The surface covered by this nanobody, on a VOC domain-containing protein from Alphaproteobacteria, is a patch of strands and loops where nonpolar side chains lie among arginines. Every structure and outcome here is computed, and none is measured. Residues are numbered sequentially along each chain, not by an antibody scheme.

Target: MHLRLELFVDDVPRSLAFYVDVLGFAVAAEGEGDYVQLHRGAAVLSLNRREGLPDDHPVQAAPGIPLGKGIEIVLQVDDIVRLHESVRASGWPLAAPLMRRPWDCADFRLVDPDGYYLRLTD

Starting binder: DVQLVESGGGLVNPGGSLRLSCAASGRTFSDLAMGWFRQAPGKEREFVVAIYADGGTSDAVSLEGRFTISRDNAKNTVYLQINSLRPEDTAVYYCASVEDRPGYEVDLERDFDYWGQGTLVTVSS

Predicted complex (target, then binder):
């Protein structure tokens, strides 16, 4: 069994720029409309336009209310220090600094353009 | 409610060491996660280090391991040992606390409920 996530976003080109330019994902496939599938290593994400969801769709909320609450997207990486420096160089703000944890890992936090919460960890 | 009182700040020379203390009262200390933050002039308050009720610690990687937290549950006190002091370490240092929630990290000032008044550390240039 493999996991993929589909993120519903307000502006697919904006989100694409974040995941490609800030986090180094690559485009794996483009679908109809604005649908885009991205990957980096084993991590697979899709972006799709939020406004295409019906109002009663289980993941939809009222306009202006952020989606994806109740989840944290954890991306495990081989070289957290290098990724952290690359993100810093991009100018994207950190939601939390790079911290050493009691369980012998390090992590930092990002918020994507739509409010999806990410933890980058080694 | 928890009351926190920091002490031990002062003027120090570069390369020196300093130990700050934070005395806590008003709640069972052994159930608290404790943290240290600092705020340099003109900057936002930033996380330094935290200690959980079980003794596990988190620290900001940018501080290069120069800051060590410890706790003495018998004295209801948490300590911050600062080594290899640099002029950029000049700041007001704040003790903070929150009820420890196993499985939840403390990273940011919004994670903490109670704060001390701060103690000033000045490192001569």
């Amino acid at each position: 069994m493999h996991l993929r996530l589909e993120l519903f976003v307000d502006d697919v080109p904006r989100s694409l720029a974040f995941y490609v330019d800030v986090l180094g994902f690559a485009v794996a496939a483009e679908g109809e409309g604005d649908y885009v599938q991205l990957h980096r290593g084993a991590a697979v994400l899709s972006l799709n336009r939020r406004e295409g969801l019906p109002d009663d769709h289980p993941v939809q909320a009222a306009p202006g209310i952020p989606l994806g609450k109740g989840i944290e997207i954890v991306l495990q990486v081989d070289d957290i220090v290098r990724l952290h420096e690359s993100v810093r160089a991009s100018g994207w703000p950190l939601a939390a600094p790079l911290m050493r944890r009691p369980w012998d890992c390090a992590d930092f936090r990002l918020v994507d353009p739509d409010g999806y919460y990410l933890r980058l960890t080694d | 409610d928890v009351q926190l009182v920091e002490s031990g700040g002062g003027l120090v020379n570069p390369g020196g060491s300093l130990r700050l203390s934070c005395a806590a009262s008003g709640r069972t200390f052994s159930d608290l996660a404790m943290g240290w933050f600092r705020q340099a002039p003109g900057k936002e308050r930033e996380f330094v280090v935290a200690i959980y009720a079980d003794g596990g610690t988190s620290d900001a990687v940018s501080l290069e391991g120069r800051f060590t937290i410890s706790r003495d549950n018998a004295k209801n006190t948490v300590y911050l040992q600062i080594n290899s002091l640099r002029p950029e370490d000049t700041a007001v240092y704040y003790c903070a606390s929150v009820e420890d929630r196993p499985g939840y990290e403390v990273d940011l000032e919004r994670d903490f409920d109670y704060w001390g008044q701060g103690t000033l550390v000045t490192v001569s240039s």

At the outset, binder Val61 and Asp59 form backbone hydrogen bonds with target Leu98 and Arg100, while binder Glu105 and Asp107, in CDR3, pair with target arginines. Each mutant is built on the best design so far, the current lead.

The first mutant changes valine 106 to threonine, aspartate 107 to lysine and leucine 108 to histidine. The model suggests that binding loosens greatly, and the starting design stays. No reliable complex emerges. Binder Asp107 forms salt bridges with target Arg101 and Arg109, which would probably repel a lysine, although the other mutations may contribute.

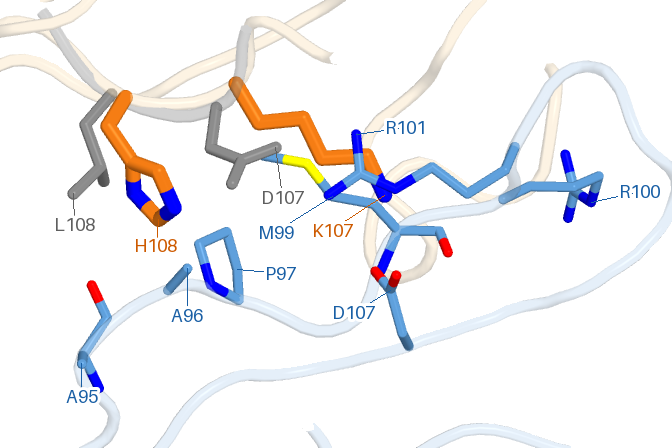
Binder Lys107 and His108, overlaid on the earlier pose near target Ala96, Met99 and Arg101, with old side chains gray, new ones orange and target residues blue. Each close-up shows one of several predicted models, with close polar atoms joined by dashes; the text follows the consensus of the predictions, so the two can differ.

With serine 58 changed to phenylalanine in CDR2, the binder is predicted to bind more tightly. The serine only grazes the target, whereas the ring lies against target Met99 and Arg101, plausibly burying their nonpolar portions. Binder Tyr52 and the backbone of Val106 also gain hydrogen bonds to target Arg101. This mutant becomes the current lead.

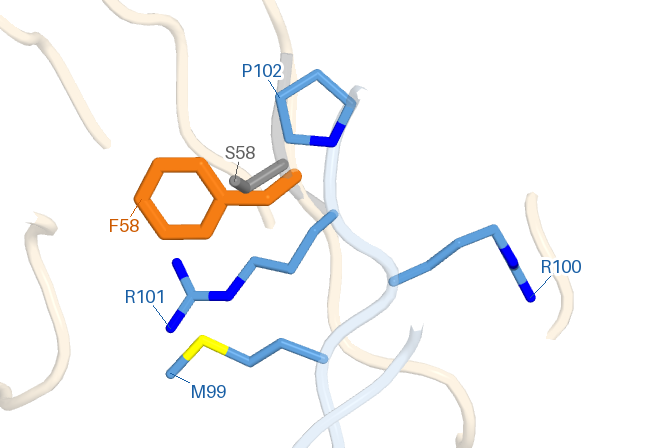
Serine 58 to phenylalanine, beside target Met99, Arg100, Arg101 and Pro102.

Glycine 56 to aspartate, also in CDR2, is predicted to reduce affinity and is dropped. The new side chain reaches target Pro102, but binder Tyr52 loses both its packing there and its hydrogen bond to target Arg101. A contact gained may cost a neighbor more than it brings.

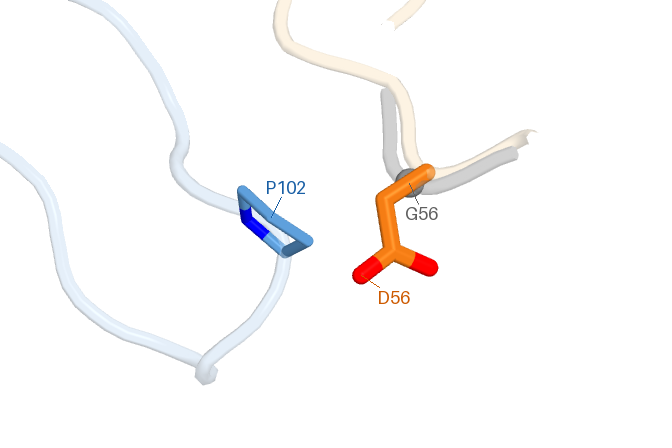
Glycine 56 to aspartate, beside target Pro102.

As a result of changing tyrosine 52 to proline, aspartate 59 to leucine, glutamate 105 to valine and aspartate 107 to asparagine, computed affinity falls sharply, and the current lead stands. The model cannot place this mutant with confidence. It lacks the ring against target Pro102 and the acids facing target Arg100, Arg101 and Arg109, and any of these losses could matter.

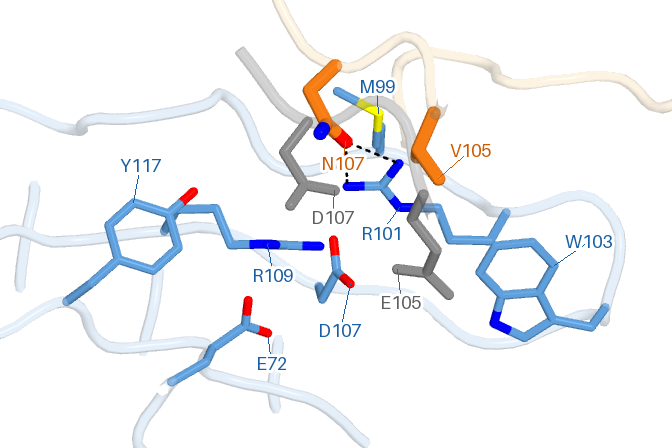
Binder Asn107 and Val105, with target Arg101, Trp103 and Arg109.

For threonine 57 to valine, phenylalanine 58 to glutamate and aspartate 59 to serine, we would expect binding far weaker than the current lead's, so none is kept. Binder Glu58 pairs with target Arg101, and binder Glu64 takes over the salt bridge to target Arg100. Yet the two hydrogen bonds to Arg101 that arrived with the phenylalanine vanish, as does the packing of binder Phe47 on target Pro97. Charge pairing seems a poor substitute for the ring, though three mutations share the result.

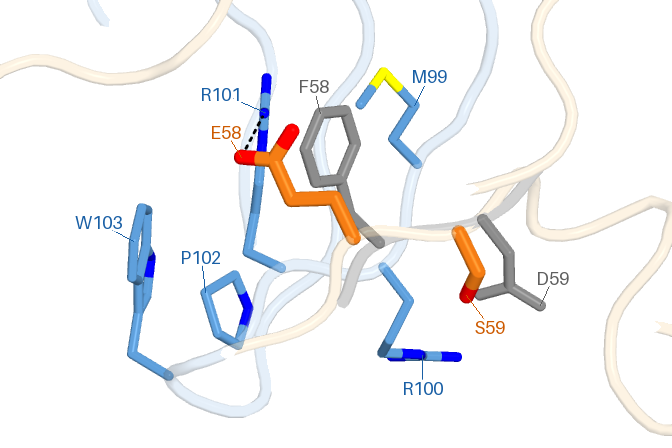
Binder Glu58 and Ser59, with target Met99, Arg100, Arg101 and Pro102.

The modeled complex suggests that glycine 56 to aspartate, aspartate 59 to asparagine and glutamate 105 to aspartate together tighten binding. Binder Asn59 keeps the backbone hydrogen bond to target Arg100 while framework Glu64 supplies the salt bridge. The shorter Asp105 loses its pairing with target Arg109 but escapes the like charge of target Asp107. Binder Asp56, unfavorable alone, again meets target Pro102, this time without displacing binder Tyr52 from it. All three enter the current lead, with none separately credited.

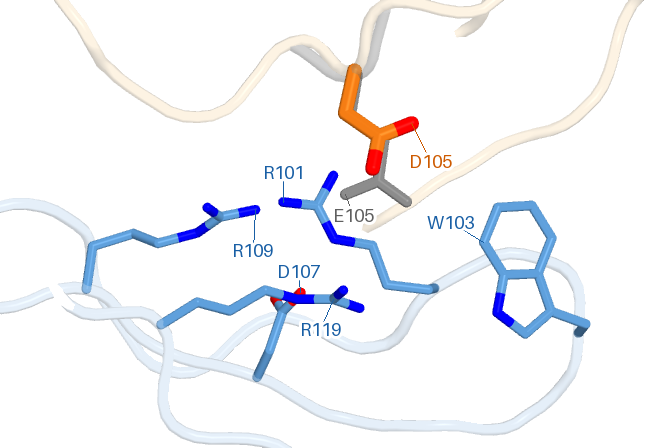
Glutamate 105 to aspartate, with target Trp103, Asp107, Arg109 and Arg119.

Once aspartate 54 becomes asparagine, asparagine 59 aspartate, aspartate 105 proline and valine 106 leucine, the binder is predicted to hold more loosely, and the mutant is set aside. Binder Asp59 regains its salt bridge to target Arg100, but binder Glu64 loses both its pairing and its packing there. The two acids appear to compete for one arginine. Binder Asn54 and Pro105 make no lasting contact.

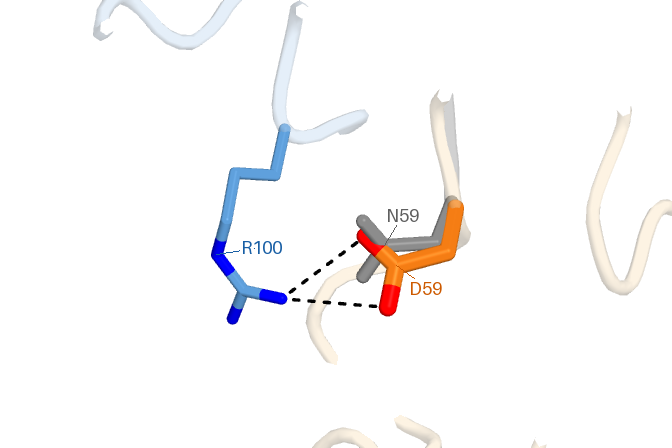
Asparagine 59 to aspartate, beside target Arg100.

Within CDR3, valine 98 to alanine, glutamate 99 to arginine, aspartate 107 to glutamate and arginine 110 to glycine make a predicted affinity-enhancing combination, and all join the current lead. Only binder position 107 steadily touches the target. The longer glutamate gives up target Arg101, keeps Arg109 and reaches a hydrogen bond with Tyr117, while remaining near the like-charged Glu72. That reach may explain the gain, but the other mutations could act through the loop's shape.

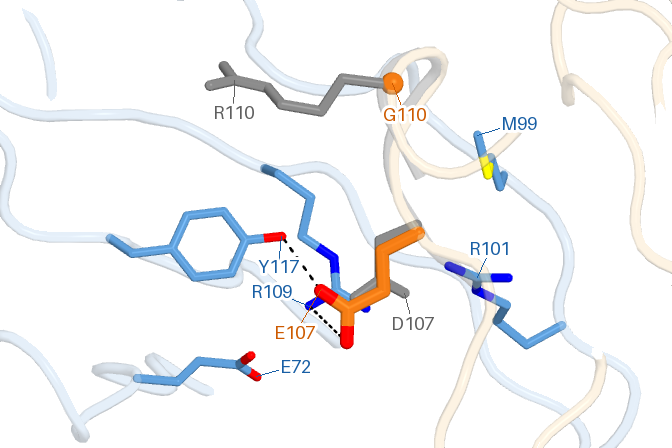
Binder Glu107 and Gly110, with target Glu72, Arg101, Arg109 and Tyr117.

Following tyrosine 52 to phenylalanine, aspartate 56 to tyrosine, glutamate 107 to aspartate and leucine 108 to methionine, predicted affinity drops steeply, and the mutations are discarded. No dependable binding arrangement is found. Though mostly conservative, the mutations alter both residues covering target Pro102 and both meeting target Tyr117, so the cause remains open.

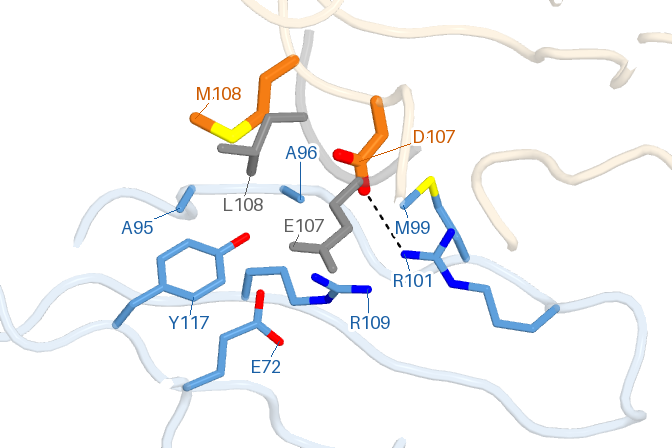
Binder Asp107 and Met108, with target Ala95, Arg109 and Tyr117.

For tyrosine 52 to isoleucine, phenylalanine 58 to glutamate, glutamate 107 to aspartate and leucine 108 to glutamine, expected binding is much weaker than that of the current lead, which stays. The placement is again uncertain. The rings covering target Met99 and Pro102 are gone, and a polar amide replaces the leucine against target Ala95 and Tyr117, probably sacrificing nonpolar packing.

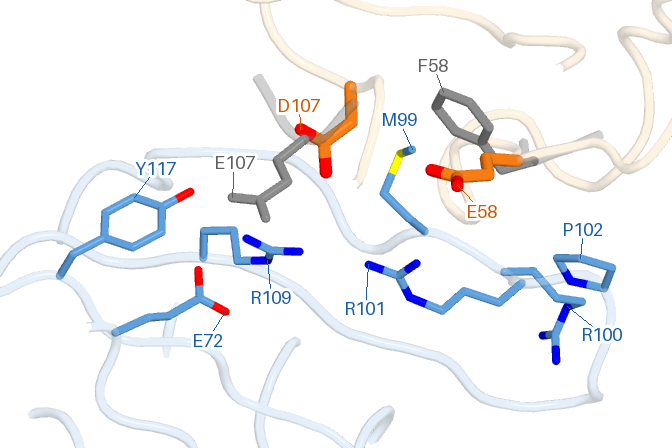
Binder Asp107 and Glu58, with target Met99, Arg101, Arg109 and Tyr117.

The model indicates that aspartate 56 to glycine, asparagine 59 to aspartate, valine 106 to leucine and glutamate 107 to aspartate loosen binding, so they are not retained. Binder Asp59 and Asp107 recover salt bridges to target Arg100 and Arg101. However, binder Glu64 lets go, the hydrogen bond to target Tyr117 disappears, and binder Gly56 scarcely reaches target Pro102. More salt bridges need not mean a better fit.

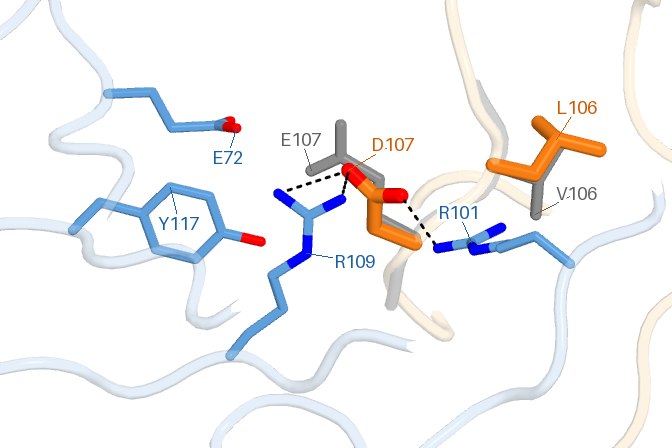
Binder Asp107 and Leu106, with target Glu72, Arg101, Arg109 and Tyr117.

With valine 106 changed to tyrosine alone, the binder is expected to bind more loosely, and the valine stays. The backbone hydrogen bond to target Arg101, which both valine and leucine allow, is lost. Binder Leu108 leaves target Ala95, and binder Asp105 pairs with target Arg109 but approaches target Asp107. The ring, which only brushes the target, seems to shift the loop.

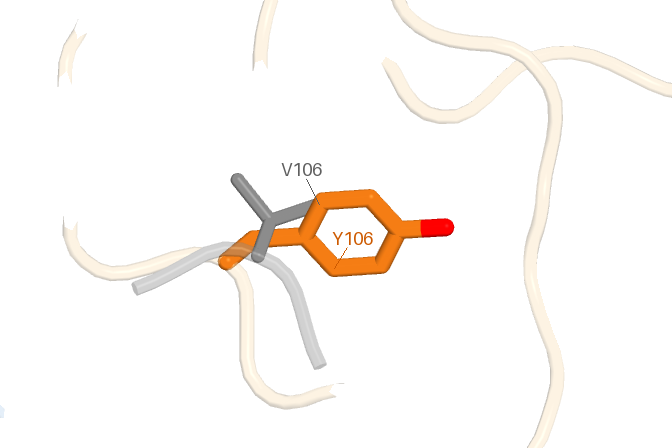
Valine 106 to tyrosine, with no target residue close enough to be drawn.

Glutamate 107 to proline is a strongly affinity-reducing mutation in the model and is rejected. Proline rests on target Met99 but cannot supply the salt bridge to target Arg109 or the hydrogen bond to Tyr117. Binder Phe47, Tyr52 and Phe58 also lose packing contacts. This isolates the importance of position 107, though the lost acid and a constrained backbone could both contribute.

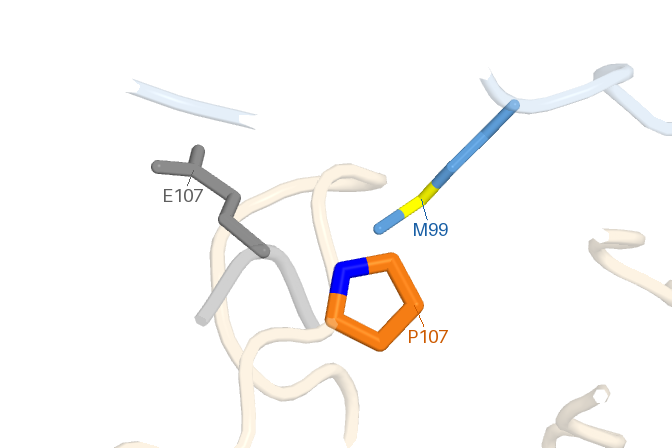
Glutamate 107 to proline beside target Met99, with the earlier binder overlaid on the new pose.

When asparagine 59 becomes aspartate, aspartate 105 proline and glutamate 107 aspartate, computed affinity decreases, leaving the current lead in place. Binder Pro105 preserves packing on target Trp103. As before, binder Asp59 pairs with target Arg100 at the apparent expense of binder Glu64, and the shorter acid at 107 misses target Tyr117.

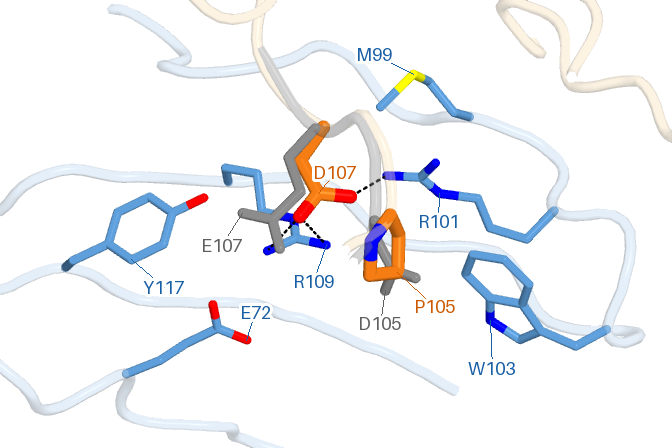
Binder Asp107 and Pro105, with target Arg101, Trp103, Arg109 and Tyr117.

For aspartate 56 to glutamate, phenylalanine 58 to glycine, valine 106 to proline and glutamate 107 to serine, we would expect far weaker binding than the current lead's, and none is adopted. The model settles on no credible complex. Glycine removes the ring over target Met99, serine cannot form a salt bridge with target Arg109, and proline restricts a backbone that bonds to target Arg101. Their separate costs are unknown.

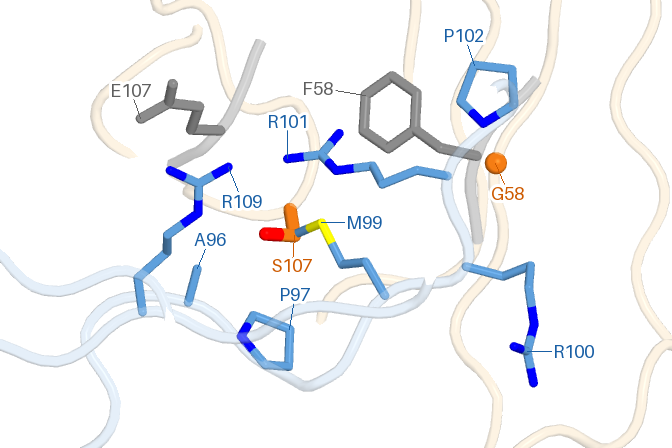
Binder Ser107 and Gly58, overlaid on the earlier pose near target Met99, Arg101 and Arg109.

The best design therefore carries Asp56, Phe58, Asn59, Ala98, Arg99, Asp105, Glu107 and Gly110. Its interface is modeled with confidence, and its predicted binding is far stronger than the starting binder's.

Final binder: DVQLVESGGGLVNPGGSLRLSCAASGRTFSDLAMGWFRQAPGKEREFVVAIYADGDTFNAVSLEGRFTISRDNAKNTVYLQINSLRPEDTAVYYCASARDRPGYDVELEGDFDYWGQGTLVTVSS

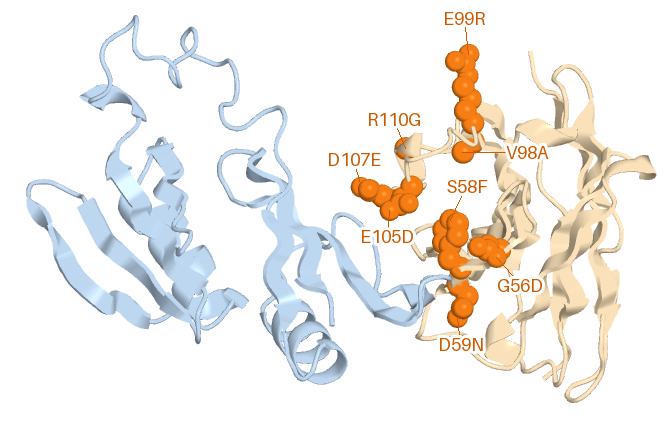
The whole final complex, with the target pale blue, the binder pale orange and side chains that differ from the start as orange spheres.

On this target, the predictions favor backbone hydrogen bonds from binder positions 61, 59 and 106 to target Leu98, Arg100 and Arg101, surrounded by nonpolar packing. Binder Phe58, the one gain isolated by a single mutation, covers target Met99 and Arg101. Binder Phe47 rests on target Pro97 and Met99, binder Tyr52 on target Pro102, and binder Leu108 on target Ala95 and Tyr117.

They also favor well-placed acids: a glutamate at binder position 107, long enough to reach target Arg109 and Tyr117, and binder Glu64 on target Arg100 with a neutral asparagine at binder position 59. These preferences, like those for the aspartates at binder positions 56 and 105, rest on combined mutations. The predictions argue against removing the acid at 107 or the ring at 58, placing a bulky aromatic at 106, and adding salt bridges at the cost of existing packing and hydrogen bonds.